The target is the bacterial ribonuclease VapC.

Target sequence: MILLDTNIVVAYLNGRANLAQQIADHLPEIAIPSLVAAELYFGACASTRAEENLAKLDRFLQIIPTVNFDLSAARTCGTLKADLRKRGRPTGEVDAWIAAMALTHTATLVTHNTKDFQHIAGLRLEDWLATSS

Starting minibinder: NDNDPGSPAGKRRRRIPANEAVLAKLKGLRAETIVAIKETQAAMKAEKSKVTFDRLARFLKGLKDGLATILAFMARTEEHLARDRQ

In silico complex, binder last:
Amino acid sequence: MILLDTNIVVAYLNGRANLAQQIADHLPEIAIPSLVAAELYFGACASTRAEENLAKLDRFLQIIPTVNFDLSAARTCGTLKADLRKRGRPTGEVDAWIAAMALTHTATLVTHNTKDFQHIAGLRLEDWLATSS
Amino acid sequence: NDNDPGSPAGKRRRRIPANEAVLAKLKGLRAETIVAIKETQAAMKAEKSKVTFDRLARFLKGLKDGLATILAFMARTEEHLARDRQ
């Protein structure tokens, strides 16, 4: 399973050609956290072209399934946040939820903000917008 | 054995059912989106309010962009199925 963060989906919707190919190549494996879907719908509703963006986003999210934040992810999130706090490295609430979903599903998290996640043990990260070094 | 998920043959067999399921879902979404486009076009033809007509036209553009995405993903999924079935 591959989970997409908000910045990756926004970049795809804005026409980044390498993301279109990577999403198409991994299509059976890709899902979107429900919290990311909520952020995307907020952005569409708040936009000047809300009707256009909502219709486009509805079709995209029918193609790409969503994954709900369930009780298993909630337990993982609580454990993760407690461990990070004990080590003096607290993580933002939304980032902890997204990381917990990826850990619970044994998924790779694709994000352009890998710095916000790289200290989380066992979390597999990729950045499909990064240039190779 | 061909059931080893780590071998190239095992990977291809797992991908064929997954890609078939994705293609079937995309075909259903294509049909639904074509219906939504036709219904929106019909509503625009009957609409007398400029404000409502312009909102429907923006919605229609979003539907057409969504259809283009569905068709692009279908073409790529069909390429994967054709390669994996050889």

All binding outcomes here are computed estimates based on predicted structures, and none was measured.

## Mutant 1: F59K/H80K

Computed binding went up sharply. On the binder's second helix, F59 had packed against target A55, whereas K59 only grazed A55 and E51. Farther along, H80 had hydrogen-bonded to target D25, and K80 bonded to that residue's backbone. Lysines may suit these acidic surroundings, though neither mutation could be credited alone. This mutant replaced the starting design as the reference, the best design so far and the parent of subsequent mutants.

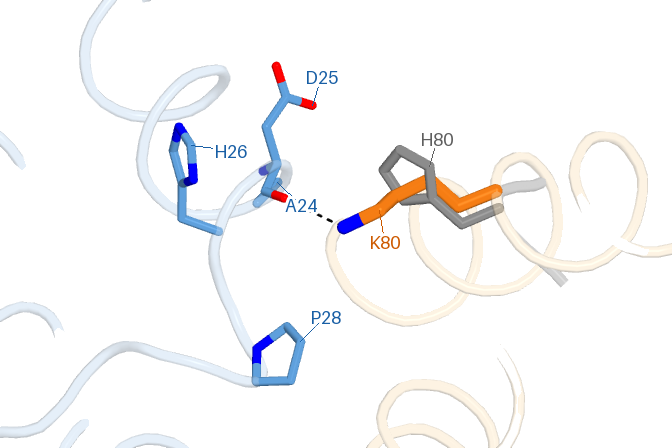
H80K near target A24, D25, H26 and P28, with the old side chain gray, the new one orange and target residues blue. In every panel, a dashed line is a polar contact in that particular model; only those that persist from model to model count as bonds in the text.

## Mutant 2: L63E/R76N

This pair lowered computed binding. In the binder's second helix, L63 had rested on target A55, while E63 hardly reached target R59. N76 still packed on target A24 but lacked the charge for arginine's salt bridge to D25. Either loss could have mattered, and binder D65 and F73 also gave up some packing.

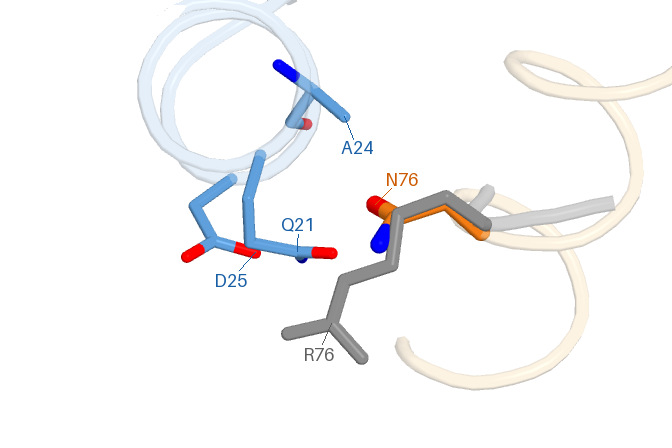
R76N beside target Q21, A24 and D25.

## Mutant 3: K25R/L26R

Computed binding fell steeply, and the complex could not be modelled with confidence. Both original residues, in the binder's first helix, had packed on target I63, with K25 also hydrogen-bonding to the backbone of Q62 and I63. Two bulky, charged arginines may have fitted poorly around that hydrophobic side chain.

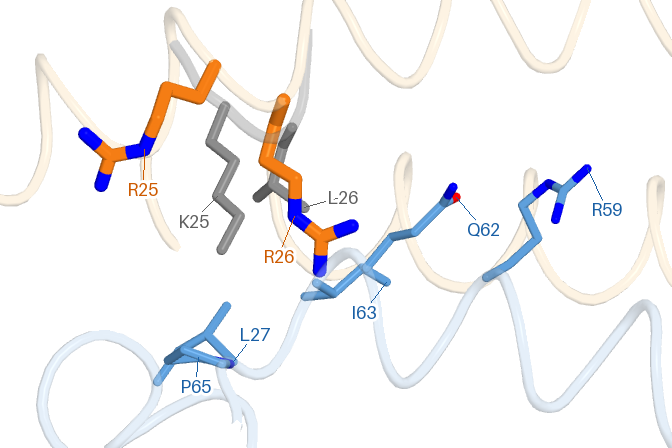
K25R/L26R laid onto the reference pose, with target L27, R59, Q62, I63 and P65.

## Mutant 4: R55I/D65G

The result was a large drop in computed binding, with no reliable placement of the binder. Its R55 had formed a salt bridge with target E51, which isoleucine cannot do. Binder D65 had packed on target K56, close to the like-charged E52. Glycine removed that repulsion, but also the side chain, and may have loosened the second helix.

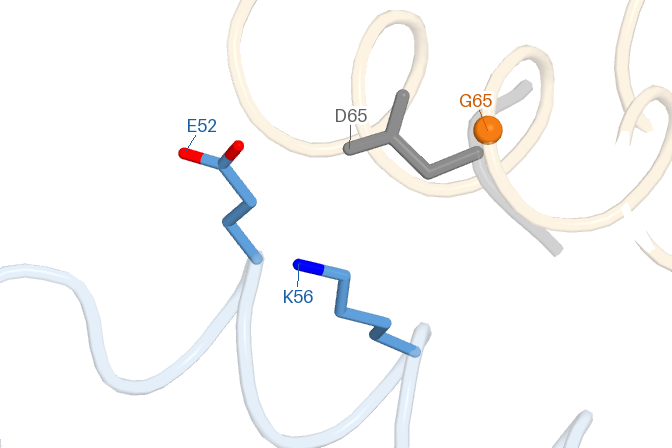
D65G with target E52 and K56.

## Mutant 5: A18G/L63D

Computed binding went down. Glycine lost the contact that binder A18, in the first helix, had made with target P28. D63 traded packing on target A55 for a salt bridge with target R59, while binder K59 now sat near that same positive charge. The new ion pair apparently did not offset the other changes.

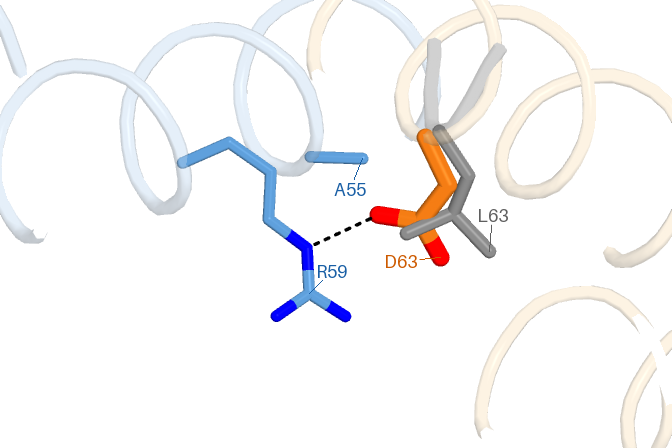
L63D beside target A55 and R59.

## Mutant 6: V22L/K59T

Computed binding stayed about level, and the reference was kept. Leucine packed on target L27 and P28 just as valine had, suggesting room for either hydrophobic residue. Binder T59, like the lysine, only brushed the target around E51 and A55, so a positive charge there seemed dispensable.

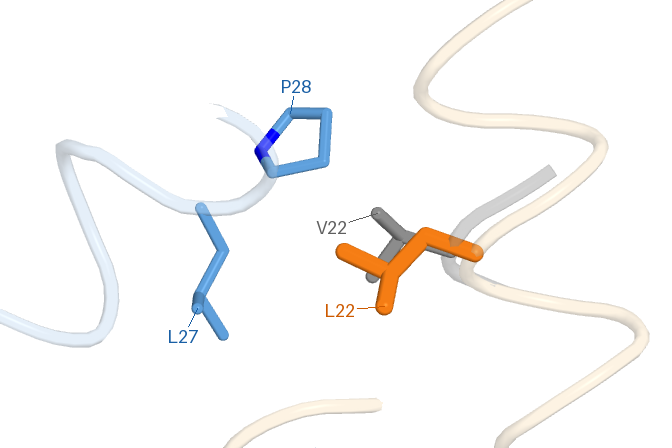
V22L against target L27 and P28.

## Mutant 7: K61D/K80S

Together these cut computed binding sharply. In the second helix, K61 had formed a salt bridge with target E52. D61 found target R49 instead but placed its negative charge beside E52. Serine, probably too short, lost binder K80's bond to the backbone of target D25. Packing by binder K25, L63 and D65 also fell away.

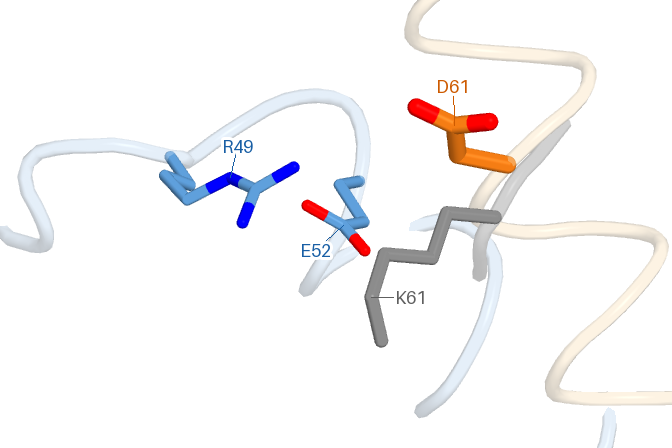
K61D with target R49 and E52.

## Mutant 8: N19Y/A36Q

Computed binding declined. Both first-helix positions had been at the fringe of the interface. Y19 now packed on target P28 and bonded to the D25 backbone, while Q36 hydrogen-bonded to target R59. However, binder K80 lost its own bond to that backbone, and binder D65 left target K56. The new contacts may have displaced useful ones.

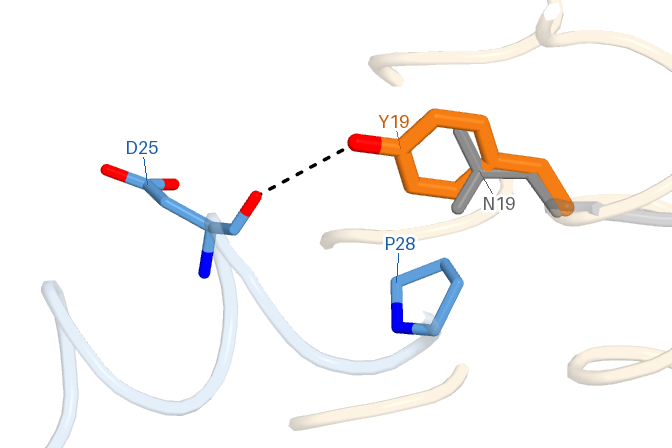
N19Y near target D25 and P28.

## Mutant 9: A18S/V22R

Computed binding dropped heavily, leaving the binder's position uncertain. Its A18 and V22, a helical turn apart, had covered target P28, with V22 also touching L27. A hydroxyl and a long, charged side chain were plausibly poor partners for this nonpolar patch.

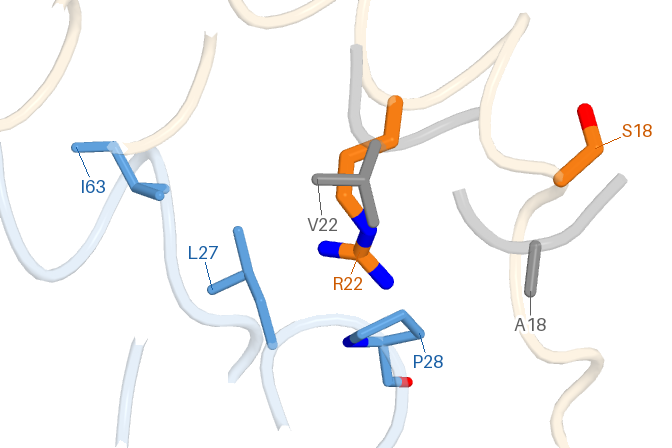
A18S/V22R with target L27, P28 and I63.

## Mutant 10: R58K/K59R

Swapping these second-helix neighbors sent computed binding far down. Binder position 58 skimmed target E51 and E52 with either residue. The new arginine at binder position 59, however, came close to the target's own R59. Repulsion may have contributed, though the contacts hardly explained so large a fall.

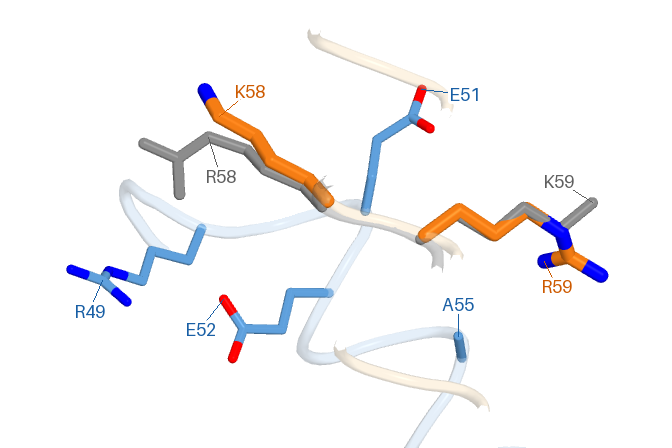
R58K/K59R near target R49, E51, E52 and A55.

## Mutant 11: K25R/D65M

A large loss in computed binding followed. Binder R25 kept the bond to the backbone of target Q62 but lost lysine's hydrogen bond and packing with I63. M65 still packed on target K56 and removed the like-charge pairing with E52. That looked harmless, making the lost I63 contacts a plausible but unproven cause.

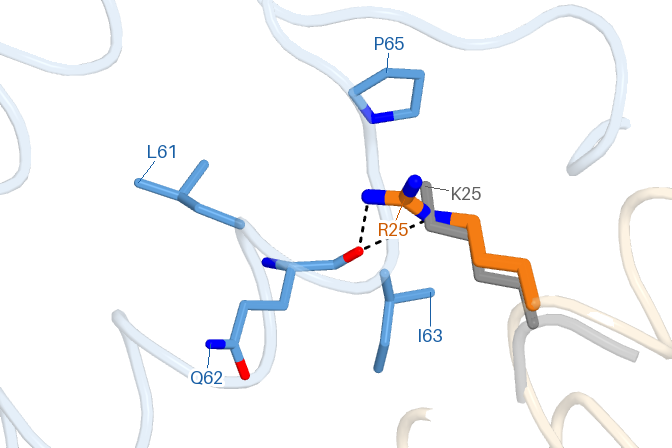
K25R beside target L61, Q62, I63 and P65.

## Mutant 12: D2N/G66Y

Computed binding went up, and this mutant became the reference. Binder position 2, in a loop, made no lasting target contact before or after. In the second helix, G66 had scarcely met target R59. Tyrosine packed its ring on R59 and I63 and hydrogen-bonded to Q62 and the R59 backbone, making it the likelier source of the gain. Binder L63 also gained packing on target R59, while binder T33, R55 and K61 lost some of theirs.

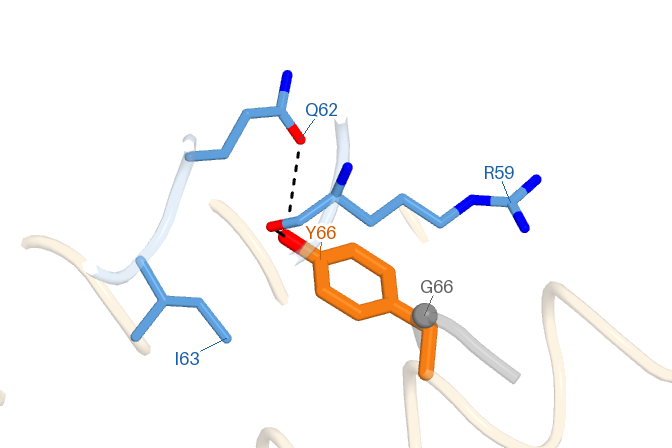
G66Y against target R59, Q62 and I63.

## Mutant 13: Y66M/K80R

These mutations reduced computed binding. M66 packed on target R59 and Q62 but lost tyrosine's hydrogen bonds and its contact with I63. Binder L26 and L63 lost packing too. Since R80 preserved the bonds lysine now made to the backbone of target A24 and D25, suspicion fell mainly on position 66.

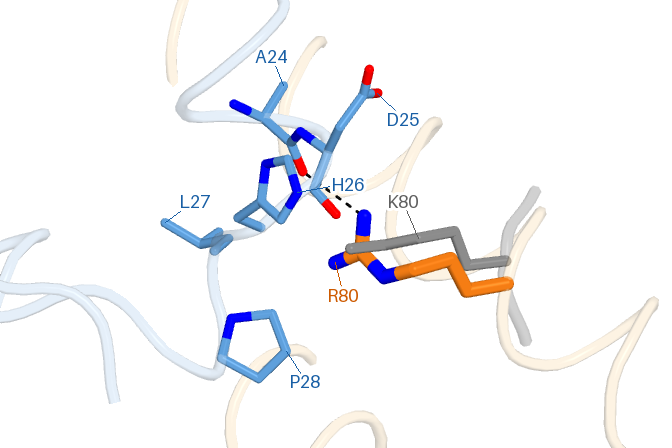
K80R with target A24, D25, H26, L27 and P28.

## Mutant 14: G62Q/R76F

Here computed binding went down. Binder G62, in the second helix, had made little contact, whereas glutamine hydrogen-bonded to target R59 and the E52 backbone. F76 retained packing on target A24 but forfeited the salt bridge to D25. Both replacements of binder R76 had now accompanied a decline, suggesting that its charge mattered.

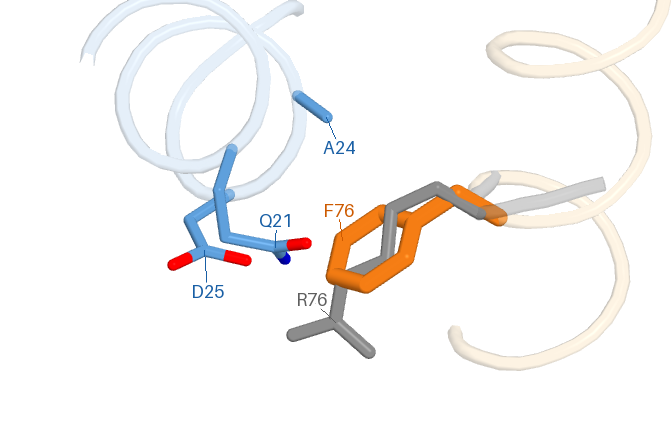
R76F beside target Q21, A24 and D25.

## Mutant 15: K25R/L29H

Computed binding slipped below that of the reference. Binder R25 kept a bond to the backbone of target I63 but stopped packing against that residue. One turn along, L29 had covered target Q62 and I63, while histidine packed only on Q62 and bonded to its backbone. The added polar contact apparently could not replace hydrophobic cover of I63.

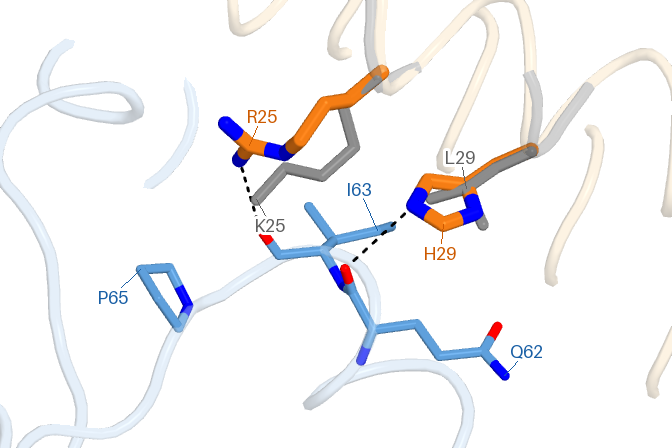
K25R/L29H near target Q62, I63 and P65.

## Mutant 16: K25P/L63P

With these prolines, computed binding plunged and no dependable pose emerged. Binder K25 had engaged target I63, and binder L63 had packed on target R59. Proline lacks the backbone NH that a helix needs, so one in each helix probably disturbed the fold as well as these contacts.

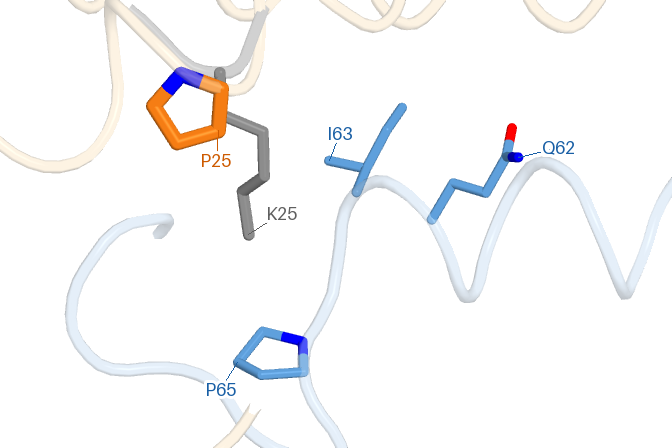
K25P laid onto the reference pose, with target Q62, I63 and P65.

## Mutant 17: P17R/G28T

Computed binding rose, making this mutant the reference. Neither first-helix position held a steady target contact before or after, so direct contacts did not explain the gain. Replacing proline and glycine may have steadied the helix.

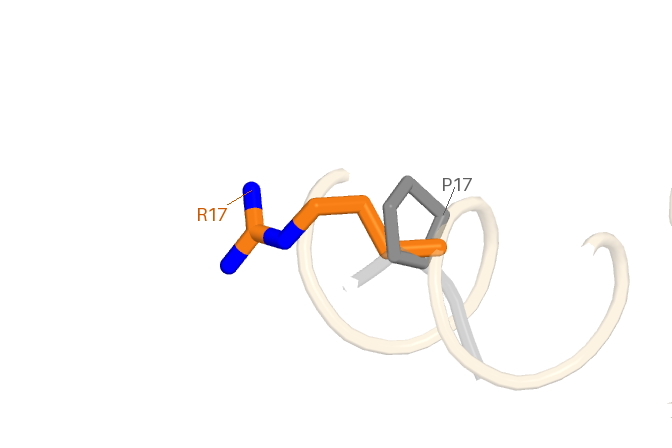
P17R, with no target residue close enough to be drawn.

## Mutant 18: R58N/Y66H

There was little change in computed binding, and the reference stood. Binder R58 had by now formed a salt bridge with target E52, which asparagine gave up. H66 lost the bond to the backbone of target R59 but kept the packing on R59 and I63 and the bond to Q62. Binder L26 left target I63. A polar aromatic ring seemed sufficient at position 66, and the salt bridge expendable.

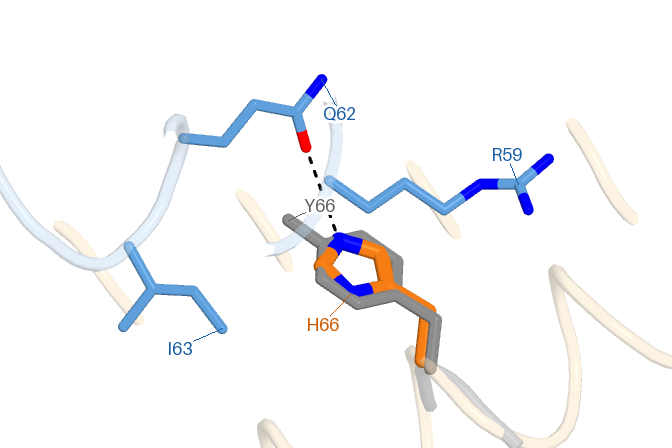
Y66H against target R59, Q62 and I63.

## Mutant 19: A18G/F73D

Computed binding went down drastically, with no trustworthy model of the complex. Binder F73, in the second helix, had nestled among target I23, A24, L27 and I63, where a small, charged aspartate would be expected to fit badly. Glycine also removed the methyl group with which binder A18 had touched target P28.

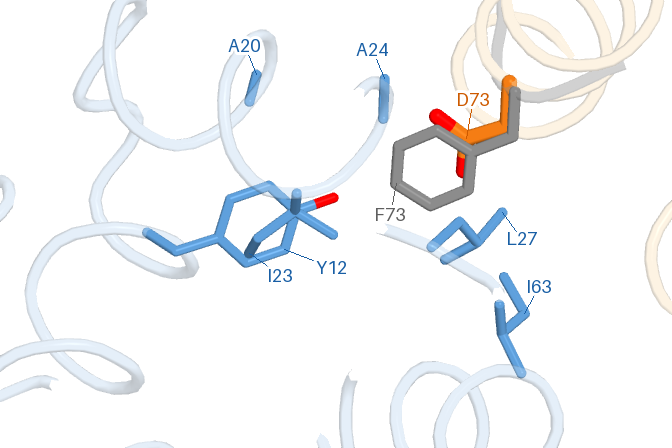
F73D laid onto the reference pose, with target Y12, A20, I23, A24, L27 and I63.

## What the target wants from a binder

The best design was mutant 17, carrying D2N/P17R/G28T/F59K/G66Y/H80K. Its computed binding was far above that of the start, and its interface was predicted with confidence.

Final sequence: NNNDPGSPAGKRRRRIRANEAVLAKLKTLRAETIVAIKETQAAMKAEKSKVTFDRLARKLKGLKDYLATILAFMARTEEKLARDRQ

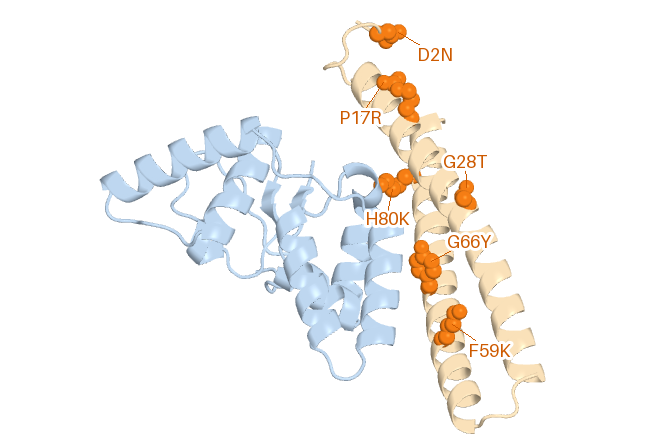
The final complex, with the target pale blue, the binder pale orange and side chains that differ from the start as orange spheres.

Because mutations came in pairs, preferences at single positions are inferences. The predictions favor hydrophobic cover of target I23, A24, L27, P28 and I63, supplied by binder F73, L26 and L29, with alanine at 18 and valine or leucine at 22. They also favor tyrosine or histidine at binder position 66, meeting target R59, Q62 and I63, and leucine at binder position 63 against target R59.

Around this core, they favor binder K25 at the backbone of target I63, binder R76 paired with target D25, and a long basic residue at binder position 80 reaching the D25 backbone. Binder R55 paired with target E51 throughout the best design's lineage, while R58's bridge to target E52 appeared optional.

The predictions disfavor charges on the hydrophobic patch, prolines or added glycines in the helices, arginine at binder positions 25 and 59, and acidic residues at 61 and 63. They give little support to adding polar contacts at the cost of existing ones.